The starting design was a nanobody (VHH) against a GIY-YIG nuclease family protein from Bacteroidota, sitting along one of the target's strands and the end of a nearby helix.

Target: MLSLSAFFFIGIVKYYLYILYSKSLNRYYVGHTKNLSDRLSKHLANHSGFTGKAKDWILVYSEDYPTKQDAYRRERQLKSWKSRLKIEDLIEH

Starting design: QVQLVESGGGLVQAGGSLRLSCAASGSIDNYVRVGWYRQAPGKQRELVAAIYSEDYIKYADSVKGRFTLSRDNAKNTVYLQMNSLKPEDTAVYYCNVLQGGNYWGQGTQVTVSS

This is the structural model for those sequences.
């Protein structure tokens, strides 16, 4: 019989590819993280960088992955598109 | 994982109304997006309406002013009120939750006759 502790060890850690949108900037941002809620809070905090240019960022898309490397590879793929239209198509379809 | 159960589809005359419901069986905390897509025969599935965090709601241009998306967090349920229905709204409607990945219901048929 599996103990409750052994059950929790079987659990899967997830990493995320994510896309933010700012209505005020009309811009998207692509990143990866282990913790979506923590990352969104940091983007909304008063910090420098691209996402610091607005306070209305919302999370509009995510995908989960078993490893950080997979989430990062997906992020790089999306950034390599250099295409707002492809990002919008992914979000909408 | 999240399981989704749609209801409320059916046959309706043009100009009529339907309300679709989608009950989620799991926690919907931290949803990236919850809403509805549809797929008509021979067409690509398309977004109809979605609620994002911070109560941002996006509608497809073809349904603005006719459809209203709402949600009841206590019941983990999302509603799509569809008014002034047109034959062009005929499709299978899918509930969708985006939370790390996409979760889809089985779909509910909406048929709008002349």
């Amino acid at each position: 019989m599996l103990s409750l502790s052994a059950f929790f060890f079987i659990g899967i850690v997830k990493y995320y590819l994510y896309i933010l949108y700012s209505k005020s900037l009309n811009r998207y941002y692509v990143g990866h993280t282990k913790n979506l809620s923590d990352r969104l809070s940091k983007h909304l905090a008063n910090h420098s960088g691209f996402t610091g240019k607005a306070k209305d960022w919302i999370l509009v898309y995510s995908e989960d992955y078993p490893t950080k490397q997979d989430a990062y590879r997906r992020e790089r793929q999306l950034k390599s598109w250099k295409s707002r239209l492809k990002i919008e198509d992914l979000i909408e379809h | 994982q999240v399981q989704l159960v749609e209801s409320g589809g059916g046959l309706v005359q043009a100009g009529g109304s339907l309300r679709l419901s989608c009950a989620a069986s799991g926690s919907i905390d931290n949803y990236v997006r919850v809403g509805w897509y549809r797929q008509a025969p021979g067409k690509q599935r398309e977004l109809v309406a979605a609620i994002y965090s911070e109560d941002y709601i996006k509608y497809a241009d073809s349904v603005k002013g006719r459809f209203t998306l709402s949600r009841d967090n206590a019941k983990n349920t999302v509603y799509l009120q569809m008014n002034s229905l047109k034959p062009e709204d005929t499709a299978v409607y899918y509930c969708n939750v985006l939370q790390g990945g996409n979760y889809w219901g089985q779909g509910t048929q909406v048929t709008v006759s002349s």

The structures and binding effects here are all predictions rather than measurements, and may be mistaken. Numbering is sequential along each chain and follows no antibody scheme.

The binder's Val32 (CDR1), Tyr52 and Tyr56 (CDR2) and Leu98 (CDR3) covered the target strand from Ile58 to Tyr61. At the helix end, binder Arg33 hydrogen-bonded to the backbone of target Ile91, while target Glu92 lay against framework Tyr37 and formed a salt bridge with binder Lys58.

## Mutant 1: Ser53 and Asn102

Changing Ser53 to Thr in CDR2 and Asn102 to Tyr in CDR3 was predicted to weaken binding. Ser53 had only grazed target Ile58, and Asn102 had no regular partner. The mutant could not be placed reliably, so the contacts offered no explanation.

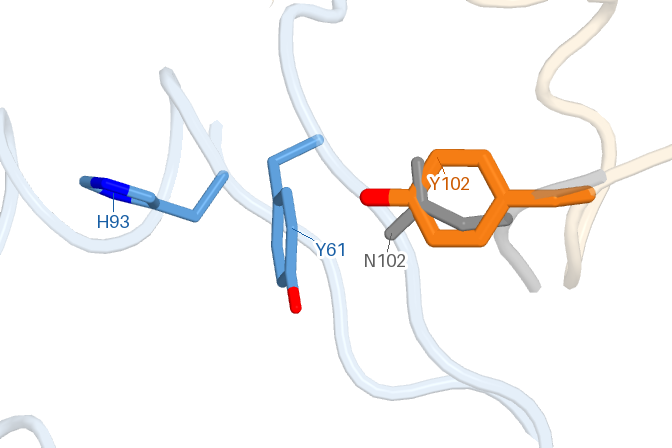
Asn102 to Tyr near target Tyr61 and His93, with the old side chain gray, the new one orange and target residues blue. These views use one predicted model apiece and draw its polar contacts as dashes; the text counts only contacts that most of the models share.

## Mutant 2: Tyr52 and Leu98

Predicted affinity was lower with Tyr52 to Leu and Leu98 to Arg. The original residues had rested on target Val60 and Tyr61, respectively. No convincing binding mode emerged, and either replacement could have been responsible.

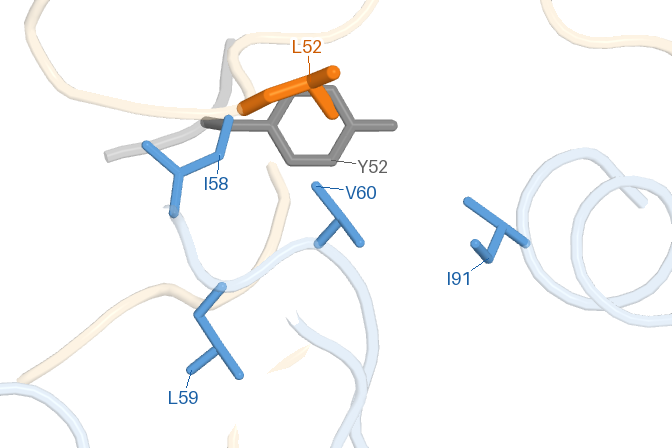
Tyr52 to Leu, overlaid on the earlier pose, with target Ile58, Leu59, Val60 and Ile91.

## Mutant 3: Tyr52

Tyr52 to Arg alone had a negative predicted effect and left the pose uncertain. A flexible, charged side chain was probably a poor substitute for a ring covering the target's nonpolar Val60.

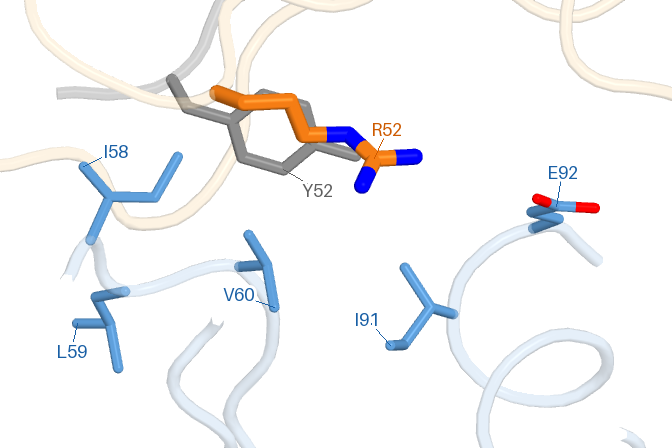
Tyr52 to Arg, overlaid on the earlier pose, near target Val60, Ile91 and Glu92.

## Mutant 4: Tyr52 and Leu98

Tyr52 to His with Leu98 to Lys lowered predicted affinity. Both put more polar groups where the binder had covered target Val60 and Tyr61, a plausible cost, though there was no dependable pose to check.

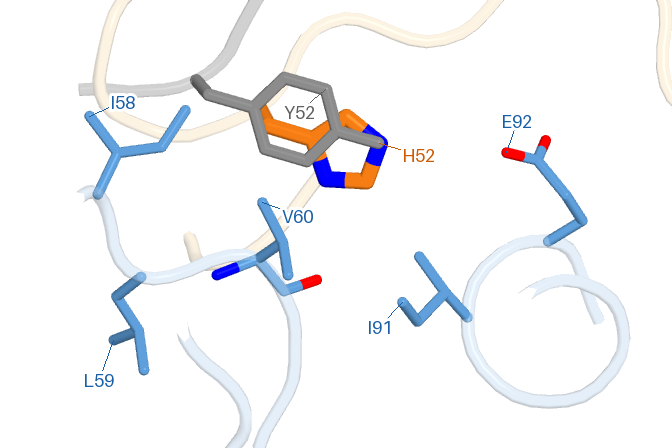
Tyr52 to His beside target Ile58, Val60 and Ile91.

## Mutant 5: Asn102

Asn102 to Ser was predicted to weaken binding, leaving the starting design as the best design so far. Asn102 had made no lasting target contact and the mutant's placement was unclear, so the loss went unexplained.

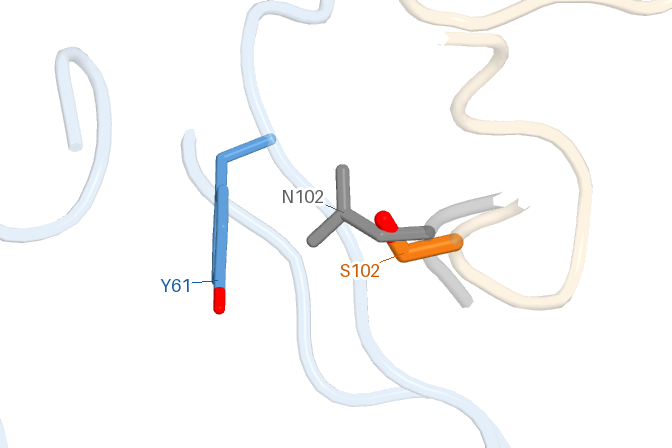
Asn102 to Ser, overlaid on the earlier pose, with target Tyr61.

## Mutant 6: Leu98 and Gly101

Leu98 to Phe and Gly101 to Arg, both in CDR3, raised predicted affinity and were kept. Phe98 stayed against target Tyr61 and also reached Ser62. Gly101 had brushed target Asp64, whereas Arg101 found no consistent partner. The binder shifted, and its Val32 lost target Tyr61. The larger ring may have helped, but its effect was not isolated.

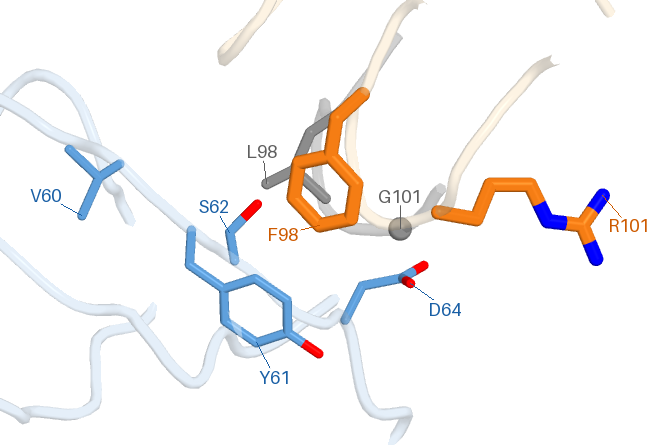
Leu98 to Phe and Gly101 to Arg with target Val60, Tyr61, Ser62 and Asp64.

## Mutant 7: Phe98

The predicted effect of Phe98 to Arg was positive, giving a new best design so far. Arginine still lay against target Tyr61, but added hydrogen bonds to it and to the Ser62 backbone. As the pose moved, binder Val32 regained target Tyr61, binder Ser53 bonded to the target's Leu59 backbone, and the binder's Gly100 backbone bonded to target Ser62.

This site seemed to reward packing combined with hydrogen bonding. In hindsight, that cast suspicion on Leu52 in mutant 2, although the backgrounds differed.

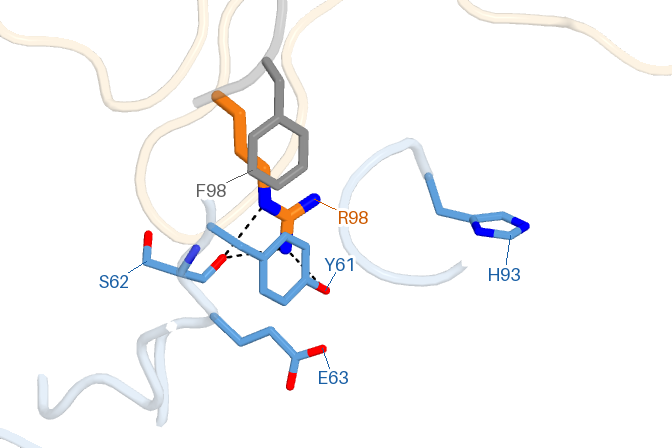
Phe98 to Arg with target Tyr61, Ser62, Glu63 and His93.

## Mutant 8: Tyr31 and Arg98

Tyr31 to Leu in CDR1, together with Arg98 to Gln, was predicted to strengthen binding, and both were carried forward. Gln98 gave up the hydrogen bond to target Tyr61 but preserved the packing and the Ser62 backbone bond, suggesting that a positive charge was unnecessary. Neither residue at position 31 held a target contact, though neighboring Asn30 now met target Leu36. The credit could not be divided.

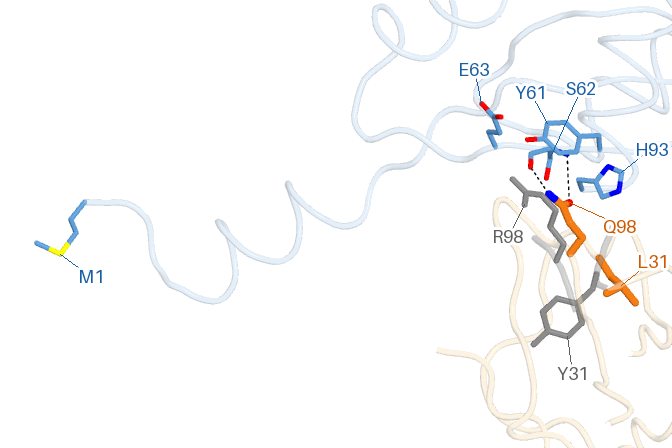
Arg98 to Gln and Tyr31 to Leu with target Met1, Tyr61 and Ser62.

## Mutant 9: Gly100 and Arg101

With Gly100 to Asn and Arg101 to His, predicted affinity was much lower. By this stage, target Asp64 had been held by a salt bridge from Arg101 and a backbone-to-backbone hydrogen bond from Gly100. Both disappeared, as did binder Asn30's contact with target Leu36. Asn100 added packing against target Tyr16, Glu63 and Asp64 and a side-chain bond to Ser62, but these apparently did not compensate.

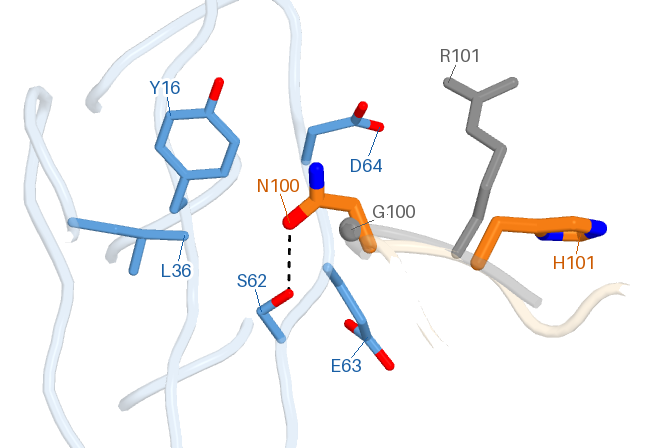
Gly100 to Asn and Arg101 to His with target Tyr16, Ser62, Glu63 and Asp64.

## Mutant 10: Asn30 and Arg101

Asn30 to Ser plus Arg101 to Tyr had a strongly negative predicted effect, and no trustworthy pose was found. Serine shortened the side chain touching target Leu36, and tyrosine could not form the salt bridge to target Asp64. As in mutant 9, losing that charge may have mattered, but it was not the only change.

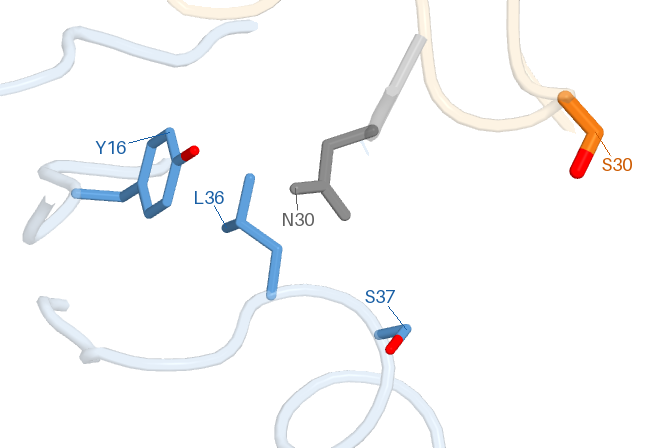
Asn30 to Ser, overlaid on the earlier pose, with target Tyr16, Leu36 and Ser37.

## Mutant 11: Tyr52 and Gln98

Tyr52 to Phe and Gln98 to Leu were together predicted to weaken binding. Their packing against target Val60 and Tyr61 survived, but leucine could not hydrogen-bond to the target's Ser62 backbone. That was the likeliest cause, although the missing tyrosine hydroxyl could have contributed.

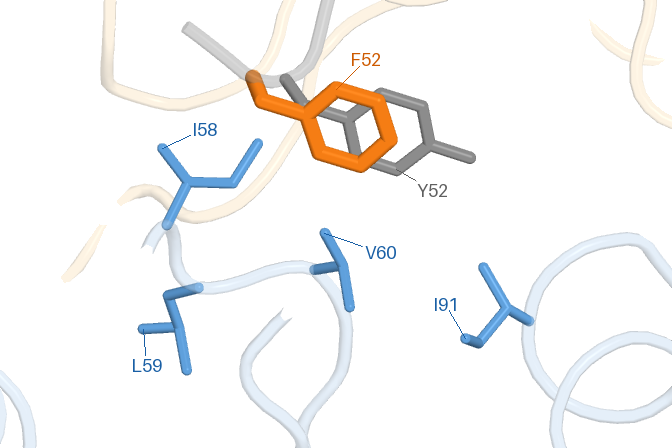
Tyr52 to Phe with target Ile58, Leu59, Val60 and Ile91.

## Mutant 12: Glu54 and Gln99

Predicted affinity was higher with Glu54 to Asn in CDR2 and Gln99 to Tyr in CDR3, and this replaced mutant 8 as the best design so far. Glu54 had lacked a stable partner, while Asn54 touched target Ile58. Gln99 had skimmed target Ser62 and Asp64, while Tyr99 settled against Tyr16 and Leu36, a patch suited to an aromatic ring.

Elsewhere, binder Gln44 and Gln98 gained packing with target His93 and Ser62, respectively. The predicted gain came despite binder Asn30 leaving target Leu36 and binder Arg101 approaching the target's similarly charged Lys14.

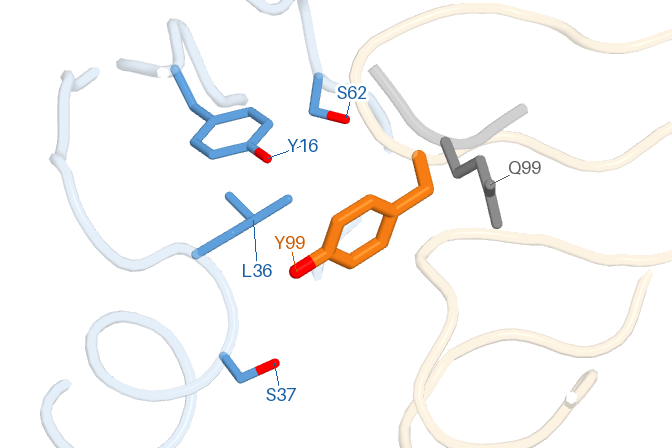
Gln99 to Tyr with target Tyr16, Leu36, Ser37 and Ser62.

## Mutant 13: Tyr99

Tyr99 to Thr was predicted to weaken binding greatly. Threonine scarcely reached target Tyr16 and Ser62 and no longer covered Leu36. The pose shifted, costing binder Gln44, Tyr52 and Gln98 interactions with target His93, Ile58 and Ser62, respectively. Binder Asn30 picked up target Tyr16 and Leu36, and binder Arg33 bonded to the target's Val60 backbone, yet neither seemed to make up for the ring.

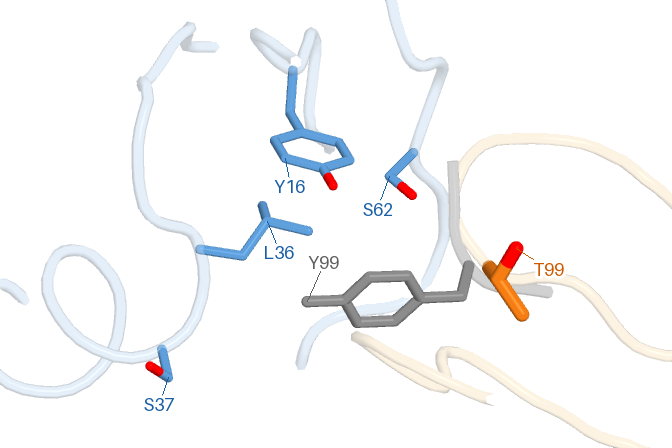
Tyr99 to Thr with target Tyr16, Leu36, Ser37 and Ser62.

## Mutant 14: Val32

Val32 to Ala had a positive predicted effect and was retained. Valine had pressed against target Leu59, Val60 and Tyr61, and alanine kept none of those contacts. However, the binder repositioned, bringing its Leu31 onto target Leu36 and Ser37 and its Arg33 into a hydrogen bond with the target's Val60 backbone.

The smaller side chain may have allowed a better overall fit. This apparently outweighed losing binder Gln44 and Tyr56 packing on target His93 and Ile58, along with a bond from binder Gln98 to the target's Ser62 side chain.

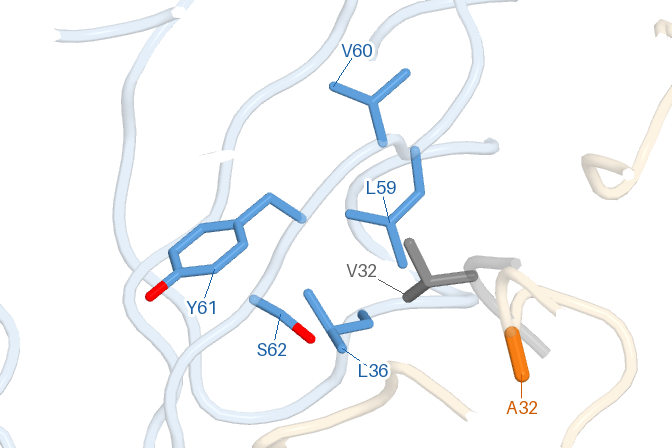
Val32 to Ala with target Leu36, Leu59, Val60 and Tyr61.

## Mutant 15: Tyr99

Predicted affinity fell sharply with Tyr99 to Pro, and the binder had no well-defined placement. Tyrosine had been covering target Tyr16, Leu36 and Leu59. Proline, like threonine, probably lacked the reach, and it may also have distorted CDR3.

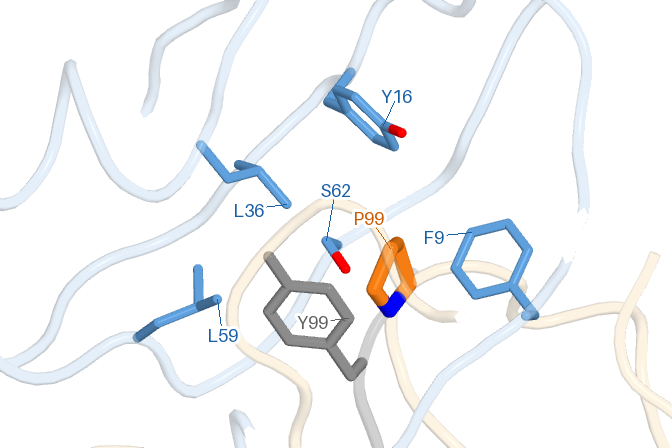
Tyr99 to Pro with target Tyr16, Leu36 and Leu59.

## Mutant 16: Leu31 and Gln98

Leu31 to Phe with Gln98 to Leu gave far lower predicted affinity. Leu31 had fitted against target Leu36, Ser37 and Leu40, where phenylalanine may have been too bulky. Leu98 again removed the group that bonded to the target's Ser62 backbone. Without a reliable pose, both explanations remained tentative.

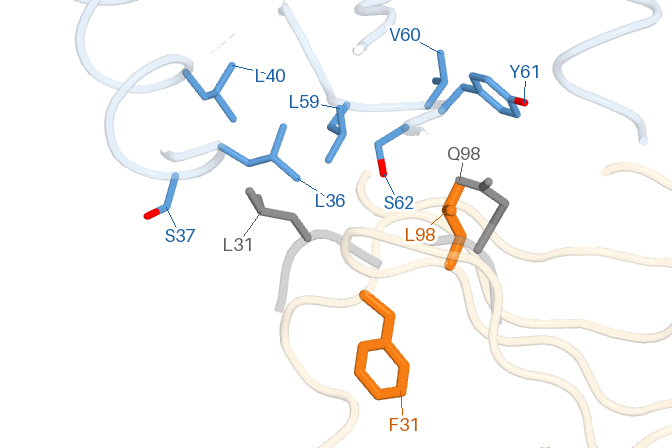
Gln98 to Leu and Leu31 to Phe with target Leu36, Leu40, Tyr61 and Ser62.

## What the predictions favor

Mutant 14 was the best design overall, with a confidently modelled interface and far higher predicted affinity than the start. It carried Tyr31 to Leu, Val32 to Ala, Glu54 to Asn, Leu98 to Gln, Gln99 to Tyr and Gly101 to Arg.

Final design: QVQLVESGGGLVQAGGSLRLSCAASGSIDNLARVGWYRQAPGKQRELVAAIYSNDYIKYADSVKGRFTLSRDNAKNTVYLQMNSLKPEDTAVYYCNVQYGRNYWGQGTQVTVSS

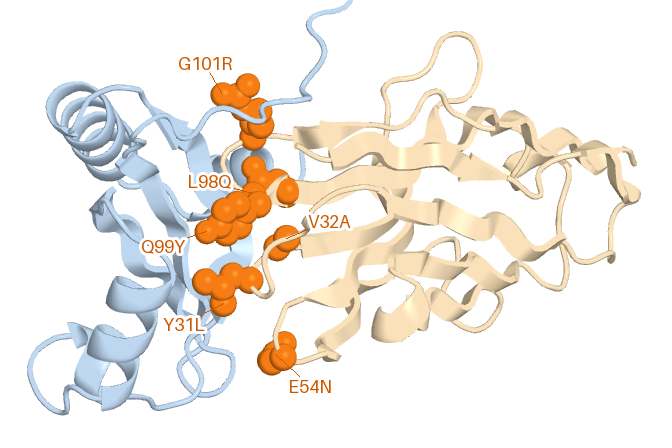
The final complex, with the target pale blue, the binder pale orange and side chains that differ from the start as orange spheres.

The predictions favor aromatic rings at binder position 99, over target Tyr16, Leu36 and Leu59, and at 52, over target Ile58 and Val60. At binder position 98, they favor a side chain such as glutamine that can both lie on target Tyr61 and bond to the Ser62 backbone. A small residue at 32 appears to let binder Leu31 reach target Leu36, Ser37 and Leu40.

Binder Gly100 and Arg101 look worth keeping for their hold on target Ser62 and Asp64, though that evidence came from paired replacements. Binder Arg33, Tyr37 and Lys58 held the helix end but were never varied. The replacements to avoid, on these predictions, are those that shrink position 99, put a positive charge at 52, return 98 to a purely nonpolar side chain or disrupt the contacts with target Asp64.